Student: A phenylalanine on a loop near the target's N terminus meets all three binder helices. The target is a mobile element protein from Cyanophyceae: MLLQSGNFRLKGKKALLNQAEIPVVTVMDVTETPIERPKKKQKDFLGGKRGYHTLKSQLVADQNTEEIICVFCGKGRGHDFSLFKKSLVLFHPLTTSIEDSNYQGIAAYHSNSYTPKKKSKNRKLTELEKEYNKALAKERIIIEHINRKLKTFKILSCKYRNRRRRYSLRFNLLAAIYNCELGIGIAAS

The starting 66-residue minibinder is: QHIHFNINLNMSKEEMIEAYKKLAEALGGEIEETLEGFLSYDFDDEDDRKGLVEILRRMQRLVNAQ

The predicted pose of the binder on its target:
């Protein structure tokens, strides 16, 4: 039997610090989901670049097992790094974390972290930096796999019409099902 | 352990909740956390009902694949 007591729920952010099962490498990502116009506090849900109302969903996954460890949802307004700080996610010092470029500043919170190198106004990326970014993107490929599999739940592909707290509860449930399916290979079909 | 429900769009809300609870228990879950996620769906909305049926069918396949 691949399932254990408590497997039908996410391990949670506390599992990132569990001495017995410290993940070696994690990847973190934030996605946005369009929502209907909120009745209250509409400004808090306006997406920065999108011009319409969204929710943001942060997930942390184990790079080796592809399991989702924890999720955190928030309003569409605000930067992804602000959502990370609000989530209170902590990584074990021995865990490597891999993020996209929206997490600049994460090294102050977790020194064993890797984000893409950015060019600046006066400096192009070197070939070594380009190869580094390419390798980092390969390490993050599981995020695309996870998102594809989560989107097979038709309920996540529609514009979300409910309150933010209900979305978080839905996302947690579907992530738990994804983890269970991963363990027995059903999601591969 | 094998569990079999006739999971379809004609299930009542109460039938869906009962099936969810039994399937979640068989998967070893803490019912409280995931049940709130299941209950967050609008059982009167056609699209939500289709999603609930999909969730229950996937859970049943997981239970029976153990």
């Amino acid at each position: 039997m691949l399932l254990q007591s408590g497997n039908f729920r996410l391990k949670g952010k506390k599992a990132l610090l569990n001495q017995a099962e410290i993940p070696v490498v994690t990847v973190m990502d934030v996605t946005e989901t369009p929502i209907e116009r909120p009745k209250k506090k509409q400004k808090d849900f306006l997406g920065g670049k999108r011009g319409y109302h969204t929710l943001k969903s942060q997930l942390v996954a184990d790079q080796n097992t592809e399991e989702i460890i924890c999720v955190f949802c928030g309003k569409g307004r605000g930067h992804d790094f602000s959502l990370f700080k609000k989530s209170l996610v902590l990584f074990h010092p021995l865990t490597t974390s891999i993020e996209d470029s929206n997490y600049q500043g994460i090294a102050a919170y977790h020194s064993n972290s890797y984000t893409p190198k950015k060019k600046s106004k006066n400096r192009k990326l070197t070939e070594l930096e380009k190869e580094y970014n390419k390798a980092l993107a390969k390490e993050r490929i599981i995020i695309e796999h996870i998102n594809r599999k989560l989107k097979t739940f038709k309920i996540l592909s529609c514009k979300y019409r409910n309150r933010r707290r209900r979305y978080s509860l839905r996302f947690n449930l579907l992530a738990a099902i994804y983890n269970c399916e991963l363990g027995i290979g059903i999601a591969a079909s | 352990q094998h569990i079999h429900f006739n999971i379809n769009l004609n299930m009542s809300k109460e039938e869906m909740i009962e099936a969810y609870k039994k399937l979640a228990e068989a998967l070893g879950g803490e019912i409280e956390e995931t049940l709130e996620g299941f209950l967050s769906y609008d059982f009167d909305d056609e699209d939500d009902r289709k999603g609930l049926v999909e969730i229950l069918r996937r859970m049943q396949r997981l239970v029976n694949a153990q």

Tutor: That is target Phe8, part of a nonpolar surface with Leu173 and Ile177, bordered by charged residues such as Arg170. All structures and binding effects here are predictions, so experiments might disagree.

Student: Binder Tyr20, in helix 1, rests against target Phe8 and Leu173. Is Tyr20Arg an improvement or a regression?

Tutor: Neither; it is predicted to perform on par. Arginine makes no lasting target contact, so the ring seems dispensable here.

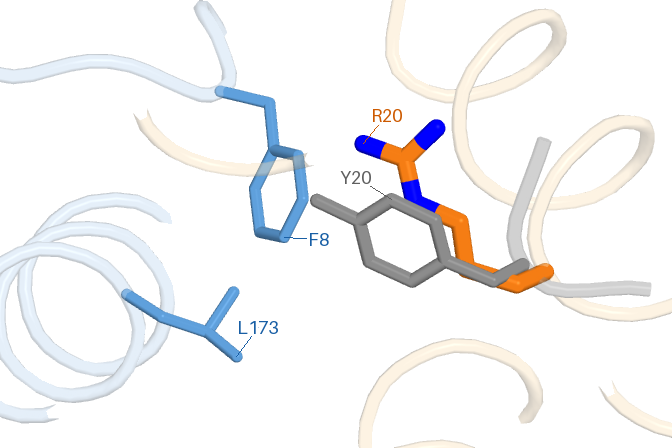
Tyr20Arg beside target Phe8 and Leu173, with the old side chain gray, the new one orange and target residues blue. Throughout, dashed lines are the polar contacts of just the one model drawn; some don't hold up in repeat predictions, and the text doesn't count them.

Student: Gly37 in helix 2 grazes target Leu169, Arg170 and Leu173. Gain, loss or no change from Gly37Ala?

Tutor: No predicted change. The methyl group meets both leucines, perhaps burying too little surface to matter.

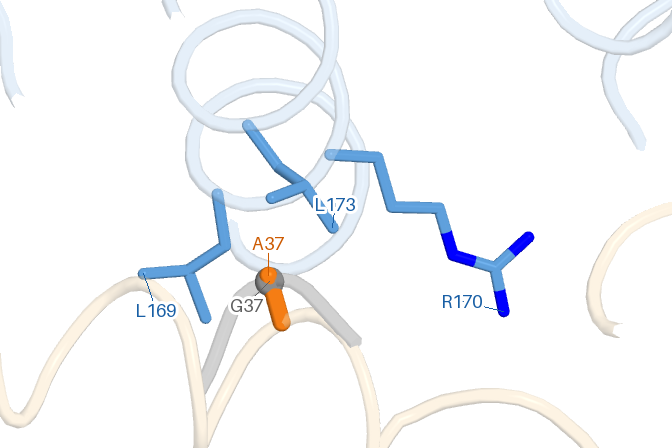
Gly37Ala with target Leu169, Arg170 and Leu173.

Student: Asp48 in helix 3 forms a salt bridge with target Arg170. Is Asp48Pro harmful or helpful?

Tutor: Neither, by prediction. The bridge disappears, but other binder contacts with that arginine may suffice.

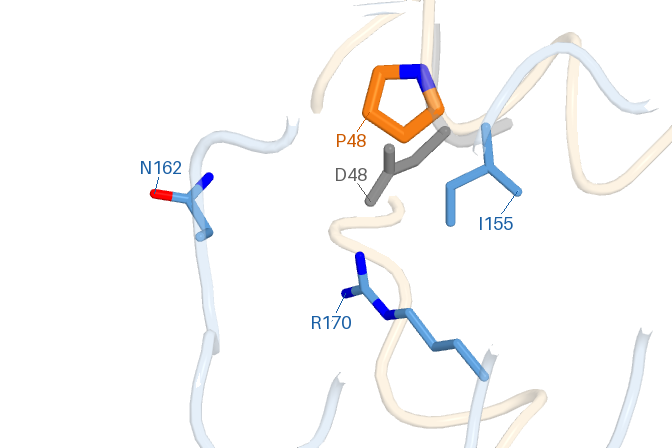
Asp48Pro with target Ile155, Asn162 and Arg170.

Student: Asp42, in a binder loop, only brushes target Arg170. Would Asp42Thr hurt the binder's grip?

Tutor: Yes, predicted binding is far weaker, with no reliable placement on the target. That slight contact doesn't explain it; aspartate may help shape the loop.

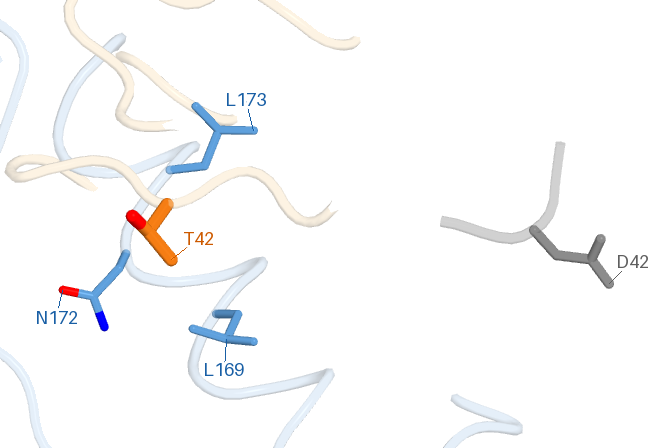
Asp42Thr laid onto the parent's pose, with target Leu169, Asn172 and Leu173.

Student: In helix 2, Glu36 lies against target Leu169, while binder Ser40 touches target Arg166 and hydrogen-bonds to Arg170. Is Glu36Ile+Ser40Asp a gain, a loss or neutral?

Tutor: Neutral, as modelled. Isoleucine keeps the leucine contact, while aspartate still touches target Arg166, pairs with Arg170 and hydrogen-bonds to Tyr160. The new polar bonds may merely replace the old.

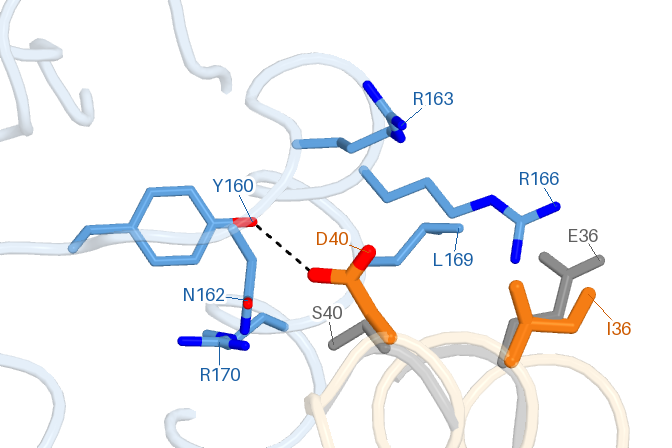
Glu36Ile+Ser40Asp with target Tyr160, Arg166, Leu169 and Arg170.

Student: Binder loop residue Gly29 skims target Phe8, and binder Ser40 still engages both arginines. Does Gly29Tyr+Ser40Asp tend to improve or spoil binding?

Tutor: It tends to spoil predicted binding, leaving the pose uncertain. Since Ser40Asp is tolerated alongside Glu36Ile, the loop may need glycine's flexibility, though Gly29Tyr is not tested alone.

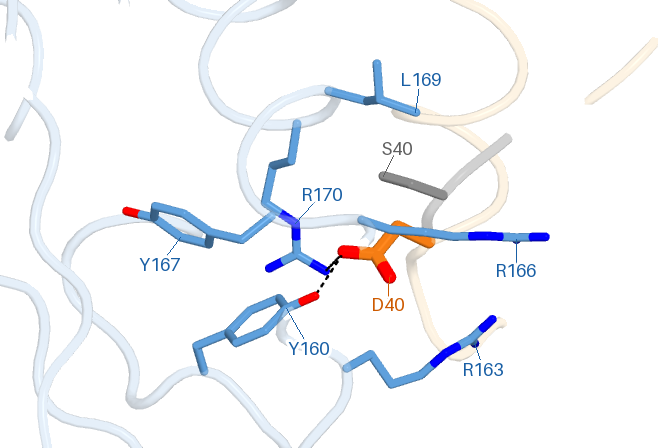
Ser40Asp with target Tyr160, Arg166 and Arg170.

Student: Leu62 in helix 3 contacts target Cys180, Glu181, Ile184 and Ile186. Is Leu62Ala an improvement or a regression?

Tutor: A predicted improvement, and this mutant replaces the starting design as the parent sequence. Alanine only grazes the two isoleucines, but binder Leu27, Ile31 and Arg61 now reach target Cys180, Arg9 and Ile186, respectively. Less bulk may let the helices settle closer.

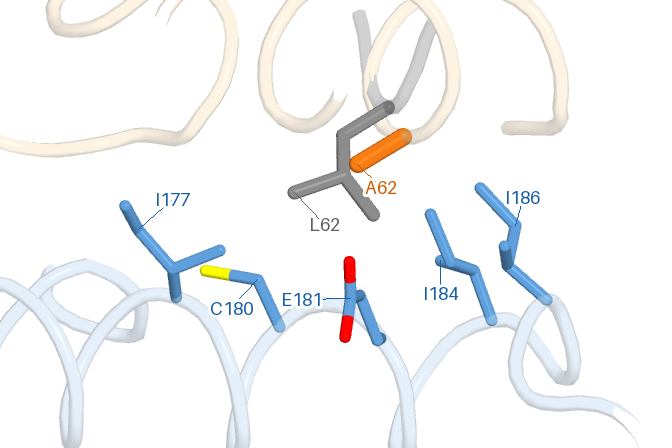
Leu62Ala with target Cys180, Glu181, Ile184 and Ile186.

Student: Met59 in helix 3 sits against target Phe8 and Ile177, and binder Ala62 has those light contacts. Gain, loss or no change from Met59Phe+Ala62Gly?

Tutor: A large predicted loss, with no dependable pose. A rigid ring could crowd the interface, glycine could loosen the helix, or both.

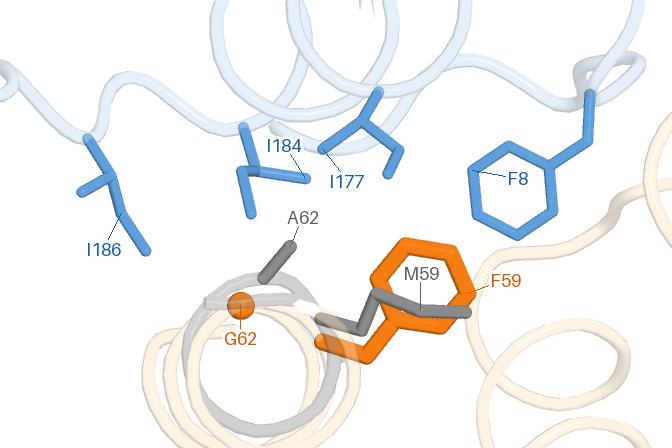
Met59Phe+Ala62Gly with target Phe8, Ile177, Ile184 and Ile186.

Student: Leu27 in helix 1 touches target Phe8 and Cys180, and binder Asp48 pairs with target Arg170. Is Leu27Ser+Asp48Phe harmful or helpful?

Tutor: Harmful, the predictions suggest. Serine touches target Asn7 and Phe8, with a backbone hydrogen bond to the former, and the new ring meets target Ile155, Asn162 and Arg170. However, the binder shifts, and its Tyr20 and Ala24 leave target Phe8. That lost packing may outweigh the gains, though neither substitution can be singled out.

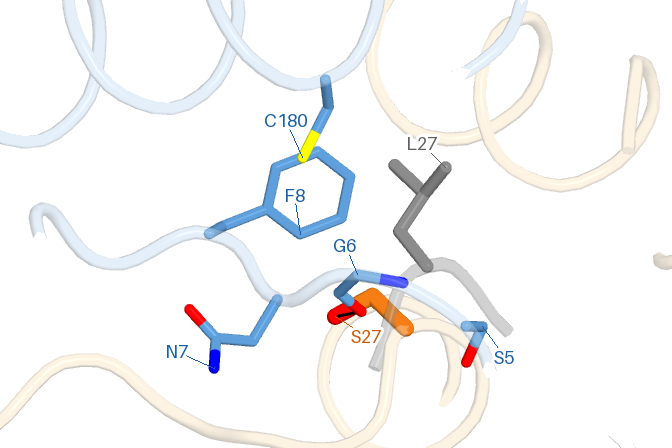
Leu27Ser with target Asn7, Phe8 and Cys180.

Student: Thr34 in helix 2 currently touches target Phe8 and Leu173. Would Thr34Met hurt the grip?

Tutor: No, it is expected to improve it, and it joins the parent sequence. Methionine keeps both contacts and adds target Arg9 and Asn172. Its longer, flexible chain probably fills space that threonine cannot reach.

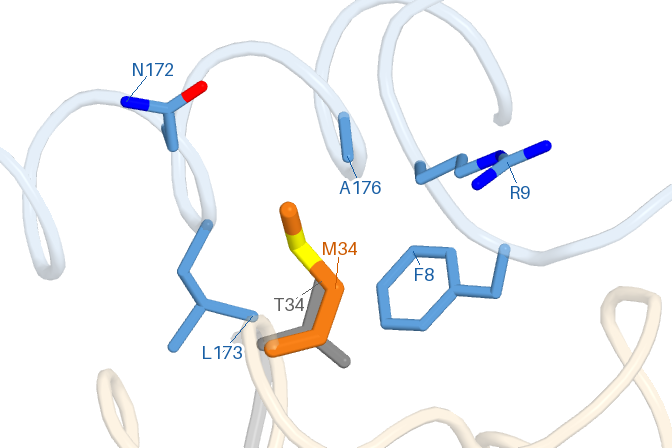
Thr34Met with target Phe8, Arg9, Asn172 and Leu173.

Student: Ala24 in helix 1 lies against target Phe8. How would you label Ala24Trp: gain, loss or neutral?

Tutor: A large computed loss. Tryptophan still touches target Phe8, but binder Tyr20 and Met34 lose contact with it. The bulky indole seems to wedge its neighbours away.

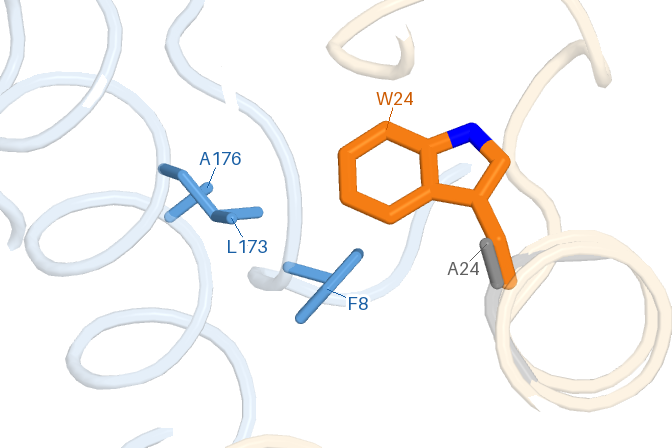
Ala24Trp with target Phe8, Leu173 and Ala176.

Student: Binder Tyr20 touches target Phe8, while binder Glu36 now bridges to target Arg165 and rests on Leu169. Does Tyr20Asp+Glu36Asp improve or spoil binding?

Tutor: It is predicted to spoil it badly, and no clear pose emerges. Given the tolerance for Tyr20Arg, losing the ring seems an incomplete explanation. Aspartate may destabilize either helix, or sit poorly beside nonpolar target residues.

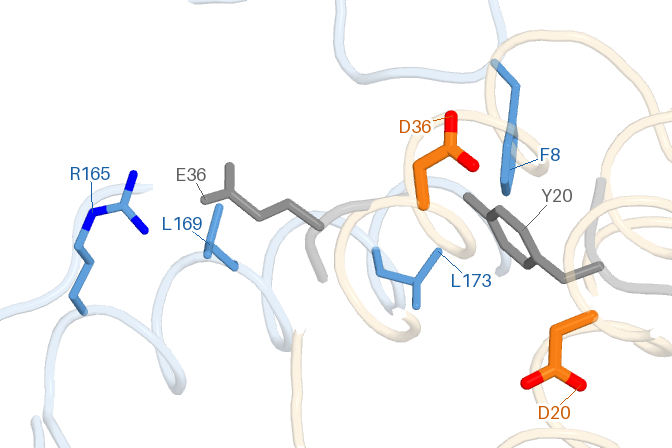
Tyr20Asp+Glu36Asp laid onto the parent's pose, with target Phe8, Arg165 and Leu169.

Student: Binder Leu27 still contacts target Phe8 and Cys180. Is Leu27Arg an improvement or a regression?

Tutor: A severe predicted regression. Arginine keeps both contacts and hydrogen-bonds to the backbone of target Gly6, yet binder Tyr20 and Ala24 come off target Phe8. Accommodating a long, charged side chain probably disturbs this nonpolar cluster.

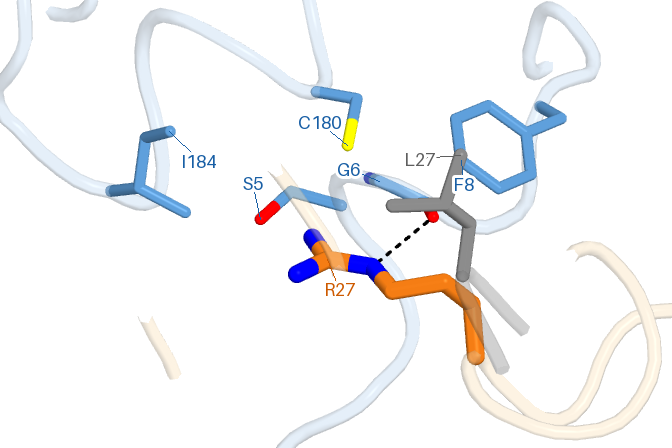
Leu27Arg with target Gly6, Phe8 and Cys180.

Student: In helix 3, Asp48 pairs with target Arg170, while binder Arg58 hydrogen-bonds to target Thr152, leans on Phe153 and bridges to Glu181. Gain, loss or no change from Asp48Arg+Arg58Phe?

Tutor: A large predicted loss, without a trustworthy pose. The new arginine may repel target Arg170, and phenylalanine cannot supply the polar bonds of binder Arg58. Either could be responsible.

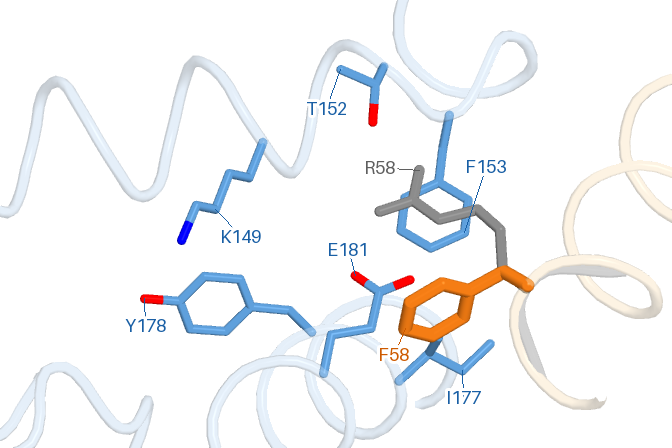
Arg58Phe laid onto the parent's pose, with target Thr152, Phe153 and Glu181.

Student: In the binder's loop after helix 1, Glu30 has no stable target contact, and Ile31 just brushes target Phe8 and Arg9. Is Glu30Ile+Ile31Ser harmful or helpful?

Tutor: Helpful, by prediction, so both are kept. Serine settles against target Arg9, while the new isoleucine makes no lasting contact. Binder Lys50 also approaches the like-charged target Lys154. These contacts hardly explain the gain; the loop may adopt a more suitable shape.

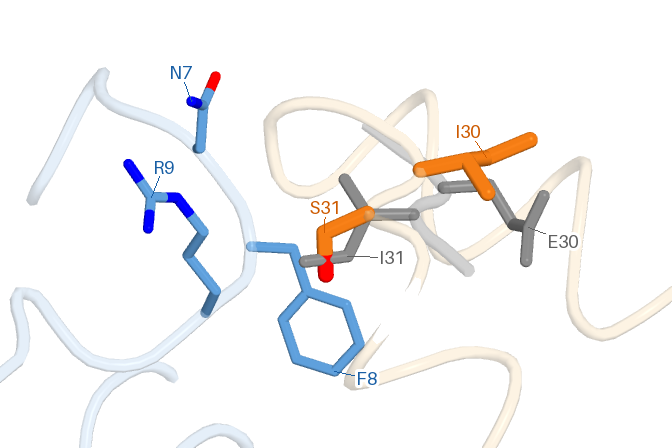
Glu30Ile+Ile31Ser with target Asn7, Phe8 and Arg9.

Student: Which design comes out best overall?

Tutor: The one carrying Glu30Ile+Ile31Ser+Thr34Met+Leu62Ala, which has a confidently modelled interface and is predicted to bind far better than the start: QHIHFNINLNMSKEEMIEAYKKLAEALGGISEEMLEGFLSYDFDDEDDRKGLVEILRRMQRAVNAQ

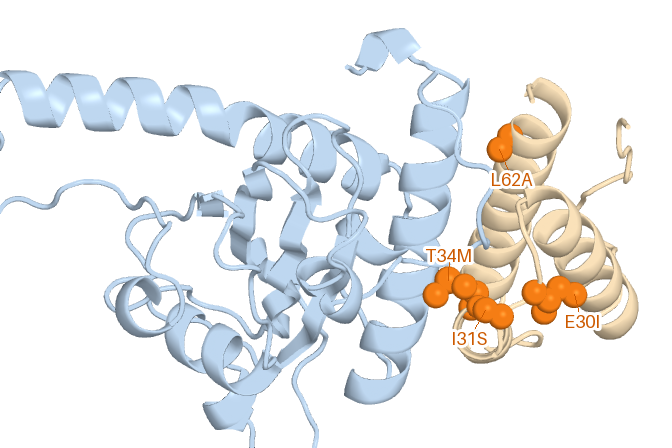
The final complex, with the target pale blue, the binder pale orange and side chains that differ from the start as orange spheres.

Student: What does this target want from a binder?

Tutor: The predictions favor snug nonpolar packing around target Phe8, supplied by the binder's small Ala24, aliphatic Leu27 and flexible Met34 and Met59. Binder Phe38 and Ile55 cover target Leu173, and alanine suits binder position 62 better than leucine.

At the edges, the favored design keeps binder Arg58 against target Glu181, binder Asp45 and Asp47 against target Arg161 and Lys154, and binder Ser40 and Asp48 on target Arg170, although that last salt bridge appears dispensable.

The predictions argue against bulk at binder position 24, arginine at 27 and threonine in place of Asp42. Less certainly, since the evidence comes from paired substitutions, they favor leaving binder Gly29, Arg58 and Met59 alone. Above all, they disfavor new contacts that cost the packing around target Phe8.